Q: A cysteine lies among leucines at this site on the target, the polymerase nucleotidyl transferase domain-containing protein from Synechocystis.
The target sequence: MATSNLFSQFTLADTLTKLRADLEKRYGDRLAKVILFGSQARGEAESTSDVDILVVLKGKVDPVAEINANSNWLSDFCLETEQLVNCLYLSDTDFAHEDTALLKNIRREGILL
The starting minibinder: SEEERERRIIERLIIRAARRIIEIIEEYFGNPDPSEDEIEMAIQFLVAILVLFPPFIKKLRQL

Structure prediction before any mutation:
């Protein structure tokens, strides 16, 4: 982000560092991978671009249930960083085996945090 | 004021979230015949954004 000083001094790098740390606290050993994807990962971000994150967890994951369980924490995170952060959740098994266009793109272009 | 600044931040986040929903709809449903897997991923993406609205709105109403 070329104008990082306008966002309470949260750069993309600061946001991703805080996000990783918060997720490690929330999930501990269950946290397998945190992957940045979308326009930020491709280097195509604009001033209105959000931060798209895939959270890969060990064990069984119901993606919608996990999204709901994290909604309050993530909304506070977005307010603190002044950035819109979207998190998707998958098991490490599903991440390894599912062959959707999105997951192919994440495996090709995603940035492991 | 700090309250006014926080209000602007929340309003900006709500607008960005709404625009992101439109972008996802266009990306995943812009083609006339999306696959079941594409629809499922789009729904998860939309849900991930939509669940942020209630806490954003709650915070806005508290200001």
């Amino acid at each position: 982000m070329a104008t990082s000083n306008l966002f309470s001094q949260f750069t993309l790098a600061d946001t991703l560092t805080k996000l990783r740390a918060d997720l490690e606290k929330r999930y501990g050993d269950r946290l397998a991978k945190v992957i940045l994807f979308g326009s930020q990962a491709r280097g195509e971000a604009e001033s209105t671009s959000d931060v798209d994150i895939l959270v890969v967890l060990k064990g069984k994951v119901d993606p919608v249930a996990e999204i709901n369980a994290n909604s309050n924490w993530l909304s506070d995170f977005c307010l603190e960083t002044e950035q819109l952060v979207n998190c998707l959740y998958l098991s490490d098994t599903d991440f390894a085996h599912e062959d959707t266009a999105l997951l192919k793109n994440i495996r090709r272009e995603g940035i492991l945090l | 004021s700090e309250e006014e600044r926080e209000r602007r931040i929340i309003e900006r986040l709500i607008i960005r979230a709404a625009r992101r929903i439109i972008e996802i709809i266009e990306e995943y449903f812009g083609n006339p015949d999306p696959s079941e897997d594409e629809i499922e991923m789009a729904i998860q993406f939309l849900v991930a954004i939509l669940v942020l609205f209630p806490p954003f709105i709650k915070k806005l109403r508290q200001l």
What surrounds that cysteine?

A: The target's Cys78 sits on a helix with Ser75 and Leu79, followed by a loop bearing Leu84. Elsewhere the target offers acidic Asp50 and Asp52. The binder faces this surface with two helices. All structures and binding effects here are computed, not measured. Substitutions are always in the binder, and the parent is the best design so far.

Q: The first trial changes Gln44 to His and Phe45 to Leu in helix 2. Gln44 touches the target's Pro63, and Phe45 its Phe37, Asp52, Asn86 and Leu88. True or false: predicted binding improves.

A: False; it is about unchanged, and the parent stays. His44 only grazes the target, and Leu45 keeps just Leu88, so the ring's wider reach seems dispensable.

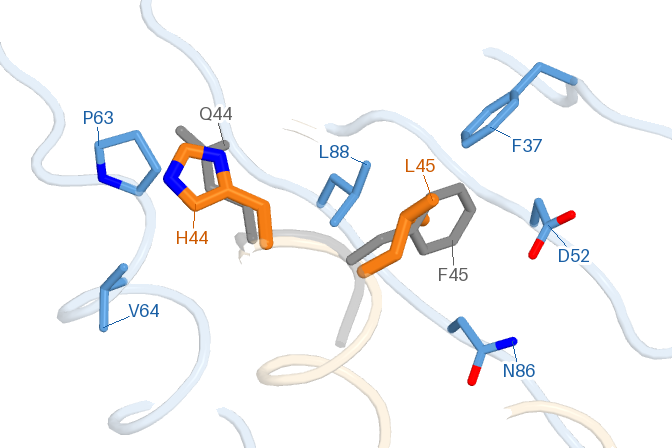
Phe45 to Leu and Gln44 to His near the target's Pro63 and Leu88, with old side chains gray, new ones orange and target residues blue. Here and below, any dashes link polar atoms that lie close in one sampled model; the text goes by what most predictions agree on, which may be fewer bonds.

Q: Next come Ile9 to Met and Phe56 to Gln. Ile9, in helix 1, meets the target's Glu82; Phe56, in helix 2, covers its Ser75 and Cys78. Keep or toss?

A: Toss; predicted binding worsens sharply. Met9 adds the target's Leu79, while Gln56 leaves Ser75 and Cys78 for that same leucine. Uncovering the nonpolar cysteine may be the cost.

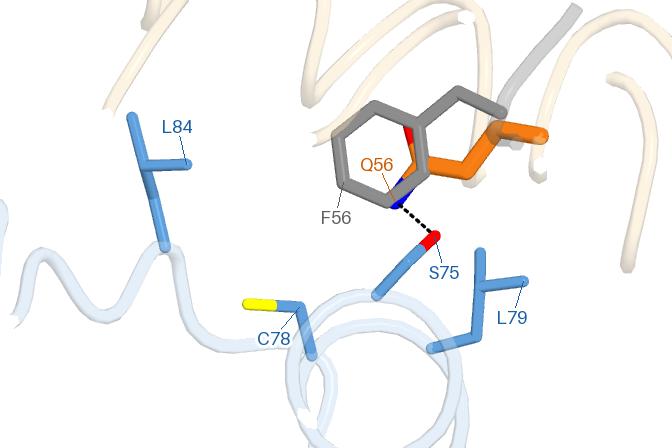
Phe56 to Gln beside the target's Ser75, Cys78 and Leu79.

Q: Take Arg16 to Gly, Ile49 to Thr and Phe56 to Tyr. Arg16 hydrogen-bonds to the target's Thr48 backbone, Ile49 touches its Asn86, and Phe56 its Ser75 and Cys78. Is affinity gained or lost?

A: Predicted affinity is lost. Tyr56 bonds to the target's Ser75 backbone but misses Cys78, Gly16 drops Thr48, and Thr49 hardly reaches Asn86. Glycine may also loosen the helix.

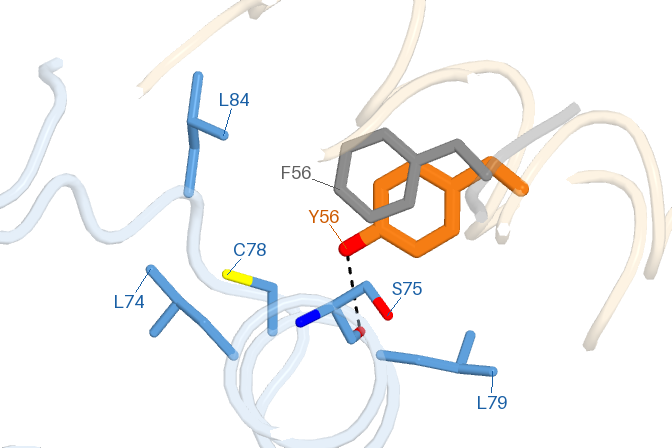
Phe56 to Tyr near the target's Ser75 and Cys78.

Q: Ala17 rests on the target's Leu84, and Ala48 on its Ile67. True or false: Ala17 to Val with Ala48 to Ile favors binding.

A: False; predicted binding falls steeply. Val17 keeps Leu84, but Ile48 moves to the target's Asn86 and Leu88, and binder Arg20 loses its salt bridge to Asp52. Branched side chains may crowd these spots.

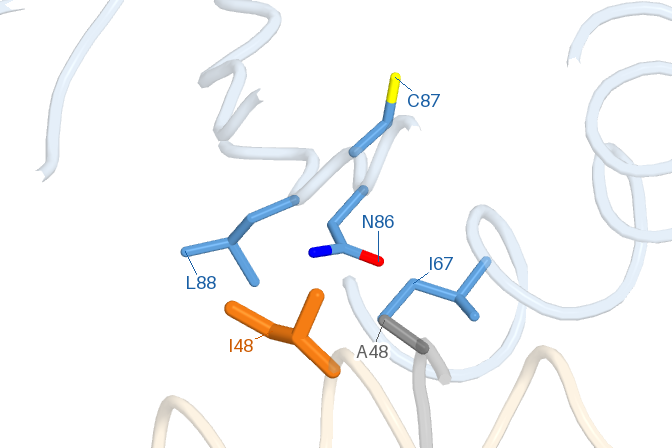
Ala48 to Ile among the target's Ile67, Asn86 and Leu88.

Q: Now Arg16 to Lys and Arg20 to Trp. Arg16 bonds to the target's Thr48, and Arg20 forms salt bridges with its Asp50 and Asp52. Keep or toss?

A: Toss; modelled binding is far weaker. Lys16 retains its backbone bond, and Trp20 hydrogen-bonds to Asp50, but the salt bridges vanish. The acidic pair probably needs a positive partner.

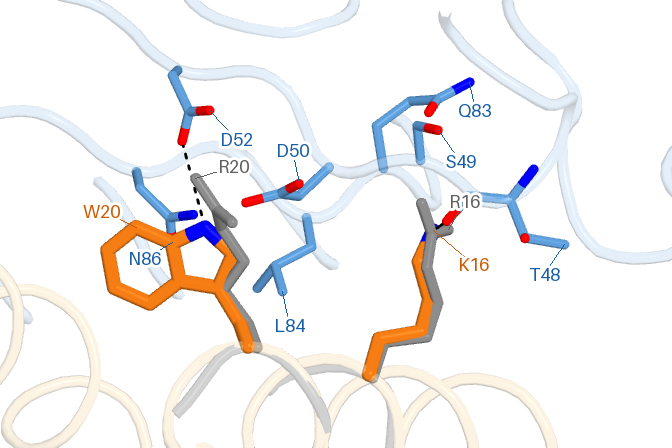
Arg16 to Lys and Arg20 to Trp near the target's Thr48, Asp50 and Asp52.

Q: Consider Ile10 to Arg, Arg16 to Gln and Ala17 to Ser, where the old residues touch the target's Leu79, Thr48 and Leu84 respectively. Does affinity rise or fall?

A: It is predicted to fall a long way. Arg10 and Gln16 keep those partners, but Ser17 scarcely meets Leu84, and binder Arg12 loses its salt bridge to the target's Glu82. Polar groups may suit these leucines poorly.

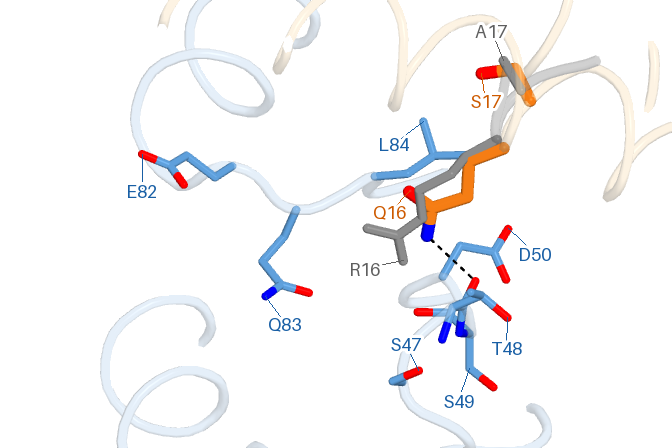
Arg16 to Gln and Ala17 to Ser near the target's Thr48 and Leu84.

Q: Arg12 pairs with the target's Glu82, and Phe56 covers its Ser75 and Cys78. True or false: Arg12 to Ile with Phe56 to Leu helps binding.

A: False; computed binding weakens. Ile12 has no lasting contact, and Leu56 reaches only Ser75. Losing either the charge pair or the cysteine contact could explain it.

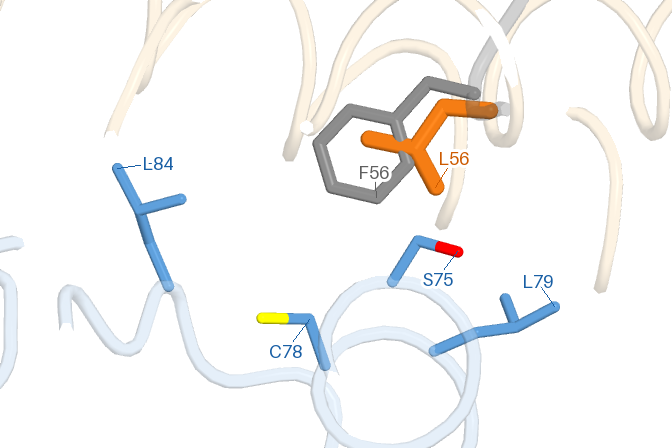
Phe56 to Leu beside the target's Ser75 and Cys78.

Q: What of Glu6 to Thr, Arg20 to Lys and Gln44 to Ile? Glu6 has no stable contact, Arg20 pairs with the target's Asp50 and Asp52, and Gln44 touches its Pro63. Keep or toss?

A: Keep; predicted binding improves, making this the parent. Thr6 meets the target's Leu79, Lys20 preserves the salt bridges, and Ile44 gives Pro63 a nonpolar neighbor. Binder Glu38 also gains the target's Thr100 and Ala101. Less charge and polarity beside nonpolar residues may help, though no substitution can be credited alone.

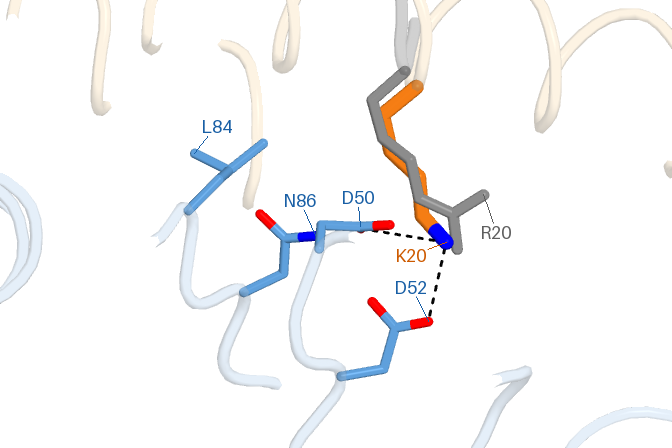
Arg20 to Lys facing the target's Asp50 and Asp52.

Q: Next are Met41 to Tyr, Phe45 to Leu and Leu52 to Glu. Met41 touches the target's Leu102 and Leu103, Phe45 its Phe37 and Leu88, and Leu52 its Leu74 and Ser75. Is affinity gained or lost?

A: Much is lost, by prediction. Tyr41 adds a hydrogen bond to the target's Glu98, Leu45 keeps Leu88, and Glu52 keeps only Leu74. Since Leu45 was tolerated earlier, suspicion falls on the bulky tyrosine or on a charge against Leu74.

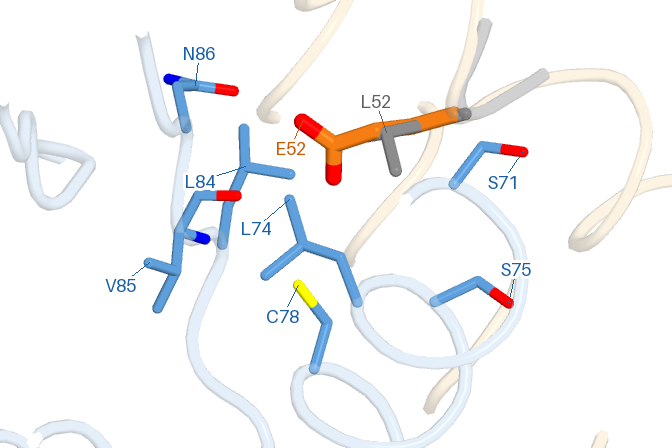
Leu52 to Glu near the target's Leu74 and Ser75.

Q: Ile9 touches the target's Leu79 and Glu82, Arg16 its Thr48 and Leu84, and Glu38 its Thr100 and Ala101. True or false: Ile9 to Leu, Arg16 to Glu and Glu38 to Ile together favor binding.

A: False; the prediction is far worse, with no reliable placement of the binder. New contacts cannot be read, but Glu16 might be repelled by this acidic region.

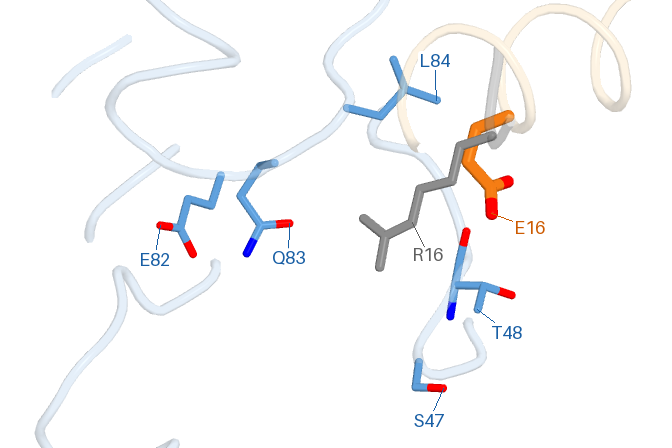
Arg16 to Glu near the target's Thr48, Glu82 and Leu84.

Q: Now Phe45 to Arg and Lys59 to Met. Phe45 meets the target's Phe37 and Leu88; Lys59 touches its Ser75 and Leu79 and forms a salt bridge with its Asp76. Keep or toss?

A: Keep; modelled binding improves, and this becomes the parent. Arg45 lies against the target's Leu88 and Leu102, presumably using its long nonpolar stem. Met59 stays on Ser75 and Asp76 without the salt bridge. The contacts do not clearly explain the gain.

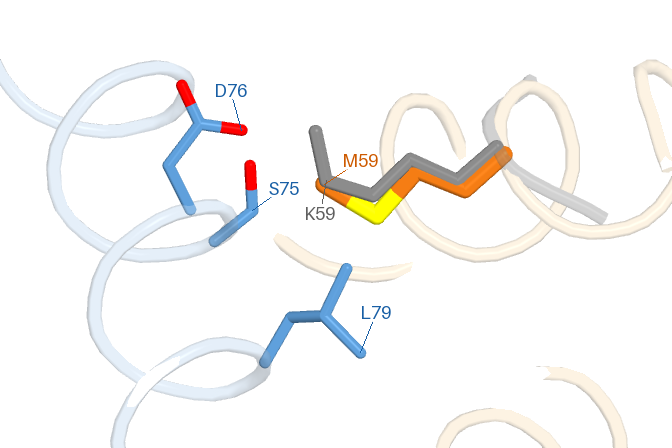
Lys59 to Met beside the target's Ser75, Asp76 and Leu79.

Q: Take Arg16 to Tyr, Arg45 to Tyr and Phe56 to Arg. Arg16 touches the target's Thr48 and Leu84, Arg45 its Leu88 and Leu102, and Phe56 its Ser75 and Cys78. Does affinity rise or fall?

A: Predicted affinity drops heavily, and the binder shifts. Tyr16, Tyr45 and Arg56 hydrogen-bond to the target's Asp50, Asp52 and Val85 respectively, while binder Arg5 and Ile9 lose Glu82. The new bonds apparently cannot replace the original fit.

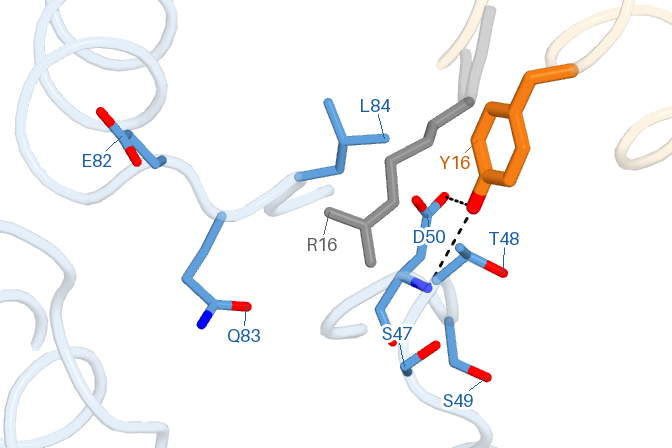
Arg16 to Tyr near the target's Thr48 and Asp50.

Q: Asp37 brushes the target's Thr100, and Leu52 sits against its Leu74 and Ser75. True or false: Asp37 to Arg with Leu52 to Asn strengthens binding.

A: False; it is predicted to weaken. Arg37 gains a salt bridge to the target's Glu98, but Asn52 leaves Leu74 and only skims its surroundings. The lost nonpolar contact probably outweighs the charge pair.

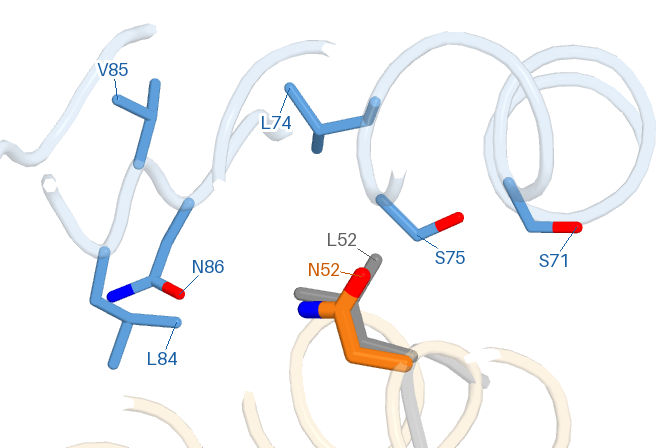
Leu52 to Asn near the target's Leu74 and Ser75.

Q: How about Ile15 to Ala, Tyr28 to Phe and Met41 to Leu? Only Met41 has a steady contact, with the target's Leu102. Keep or toss?

A: Either; predicted binding hardly moves, so the parent stays. Ala15 and Phe28 remain off the interface. Leu41 keeps Leu102 and adds the target's Thr100, suggesting that a similar nonpolar side chain suffices.

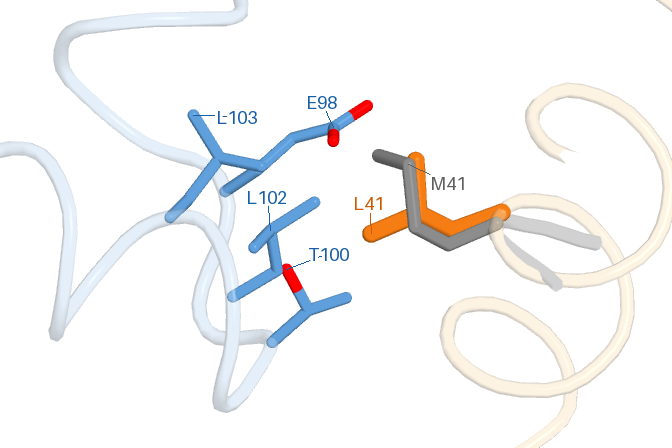
Met41 to Leu beside the target's Thr100 and Leu102.

Q: Consider Met41 to Leu, Ile49 to Thr and Pro55 to Asn, where the old residues touch the target's Leu102, Asn86 and Ser75 respectively. Is affinity gained or lost?

A: Neither; computed affinity is roughly conserved, and the parent stands. Leu41 behaves as before, Thr49 hydrogen-bonds to Asn86, and Asn55 bonds to the target's Ser71, Asn72 and Ser75. These bonds may merely replace ones made with water.

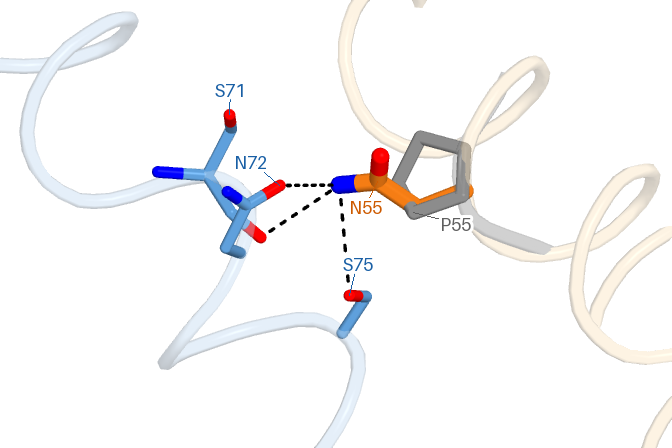
Pro55 to Asn near the target's Ser71, Asn72 and Ser75.

Q: Ala17 touches the target's Leu84, and Leu52 its Leu74 and Ser75. True or false: Ala17 to Ile with Leu52 to Ile favors binding.

A: False; predicted binding worsens. Both keep their partners, and the Ile52 backbone bonds to Ser75, but binder Phe56 loses the target's Cys78. Branching near the backbone may disturb the close fit.

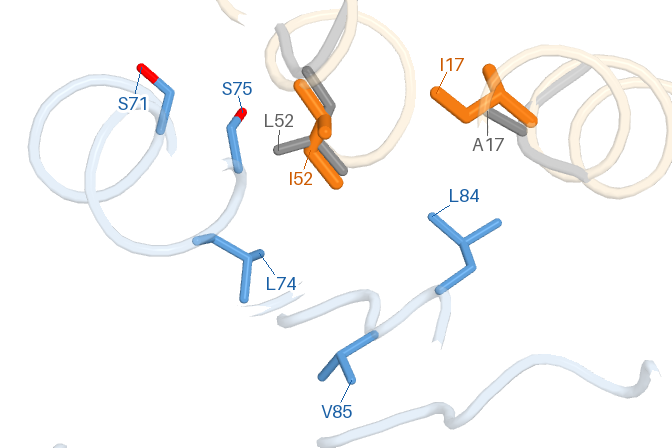
Leu52 to Ile and Ala17 to Ile near the target's Leu74, Ser75 and Leu84.

Q: Now Arg16 to Lys, Asn31 to Leu and Gln62 to Ala. Arg16 touches the target's Thr48 and Leu84; loop residue Asn31 and helix 2's Gln62 have no steady partner. Keep or toss?

A: Either; modelled binding is similar, and the parent remains. Lys16 keeps Leu84 but drops Thr48, Leu31 grazes the target's Ala101, and Ala62 stays clear. The Thr48 bond seems optional, which points to Trp20 as the earlier problem.

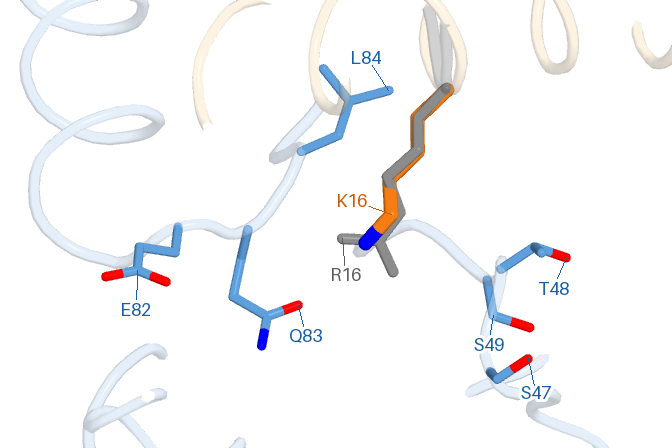
Arg16 to Lys near the target's Thr48 and Leu84.

Q: Take Leu13 to Thr, Pro55 to Glu and Phe56 to Lys. Leu13 touches the target's Cys78, Gln83 and Leu84, Pro55 its Ser75, and Phe56 its Ser75 and Cys78. Does affinity rise or fall?

A: It is predicted to fall greatly, and no trustworthy bound arrangement emerges. Replacing both nonpolar residues over Cys78 plausibly removes the core of the interface.

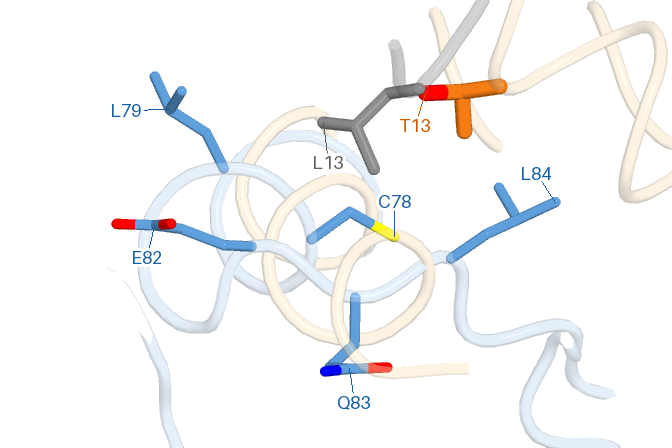
Leu13 to Thr near the target's Cys78 and Leu84, with the variant overlaid on the parent's pose.

Q: Which design comes out best?

A: The last parent, carrying Glu6 to Thr, Arg20 to Lys, Gln44 to Ile, Phe45 to Arg and Lys59 to Met. It has a confidently modelled interface and better predicted binding than the start.
Its sequence: SEEERTRRIIERLIIRAARKIIEIIEEYFGNPDPSEDEIEMAIIRLVAILVLFPPFIKMLRQL

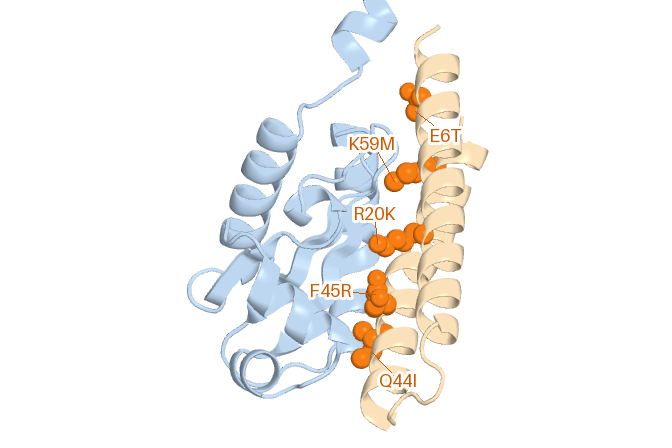
The final complex, with the target pale blue, the binder pale orange and side chains that differ from the start as orange spheres.

Q: What does this target want from a binder?

A: The predictions favor a nonpolar core: binder Leu13 and Phe56 over the target's Cys78, Leu52 against its Leu74, and small alanines at binder positions 17 and 48. Around that, they favor Lys or Arg at binder position 20 for the target's Asp50 and Asp52, a positive side chain at 16, and Arg5 and Arg12 facing its Glu82. Binder positions 41, 44, 45, 49 and 55 accept more variety.

Because substitutions always come in groups, individual blame is inferred. Still, the predictions argue against replacing Phe56, enlarging those alanines, making position 52 polar or removing the charge at 20, and extra hydrogen bonds do not appear to repay lost nonpolar fit.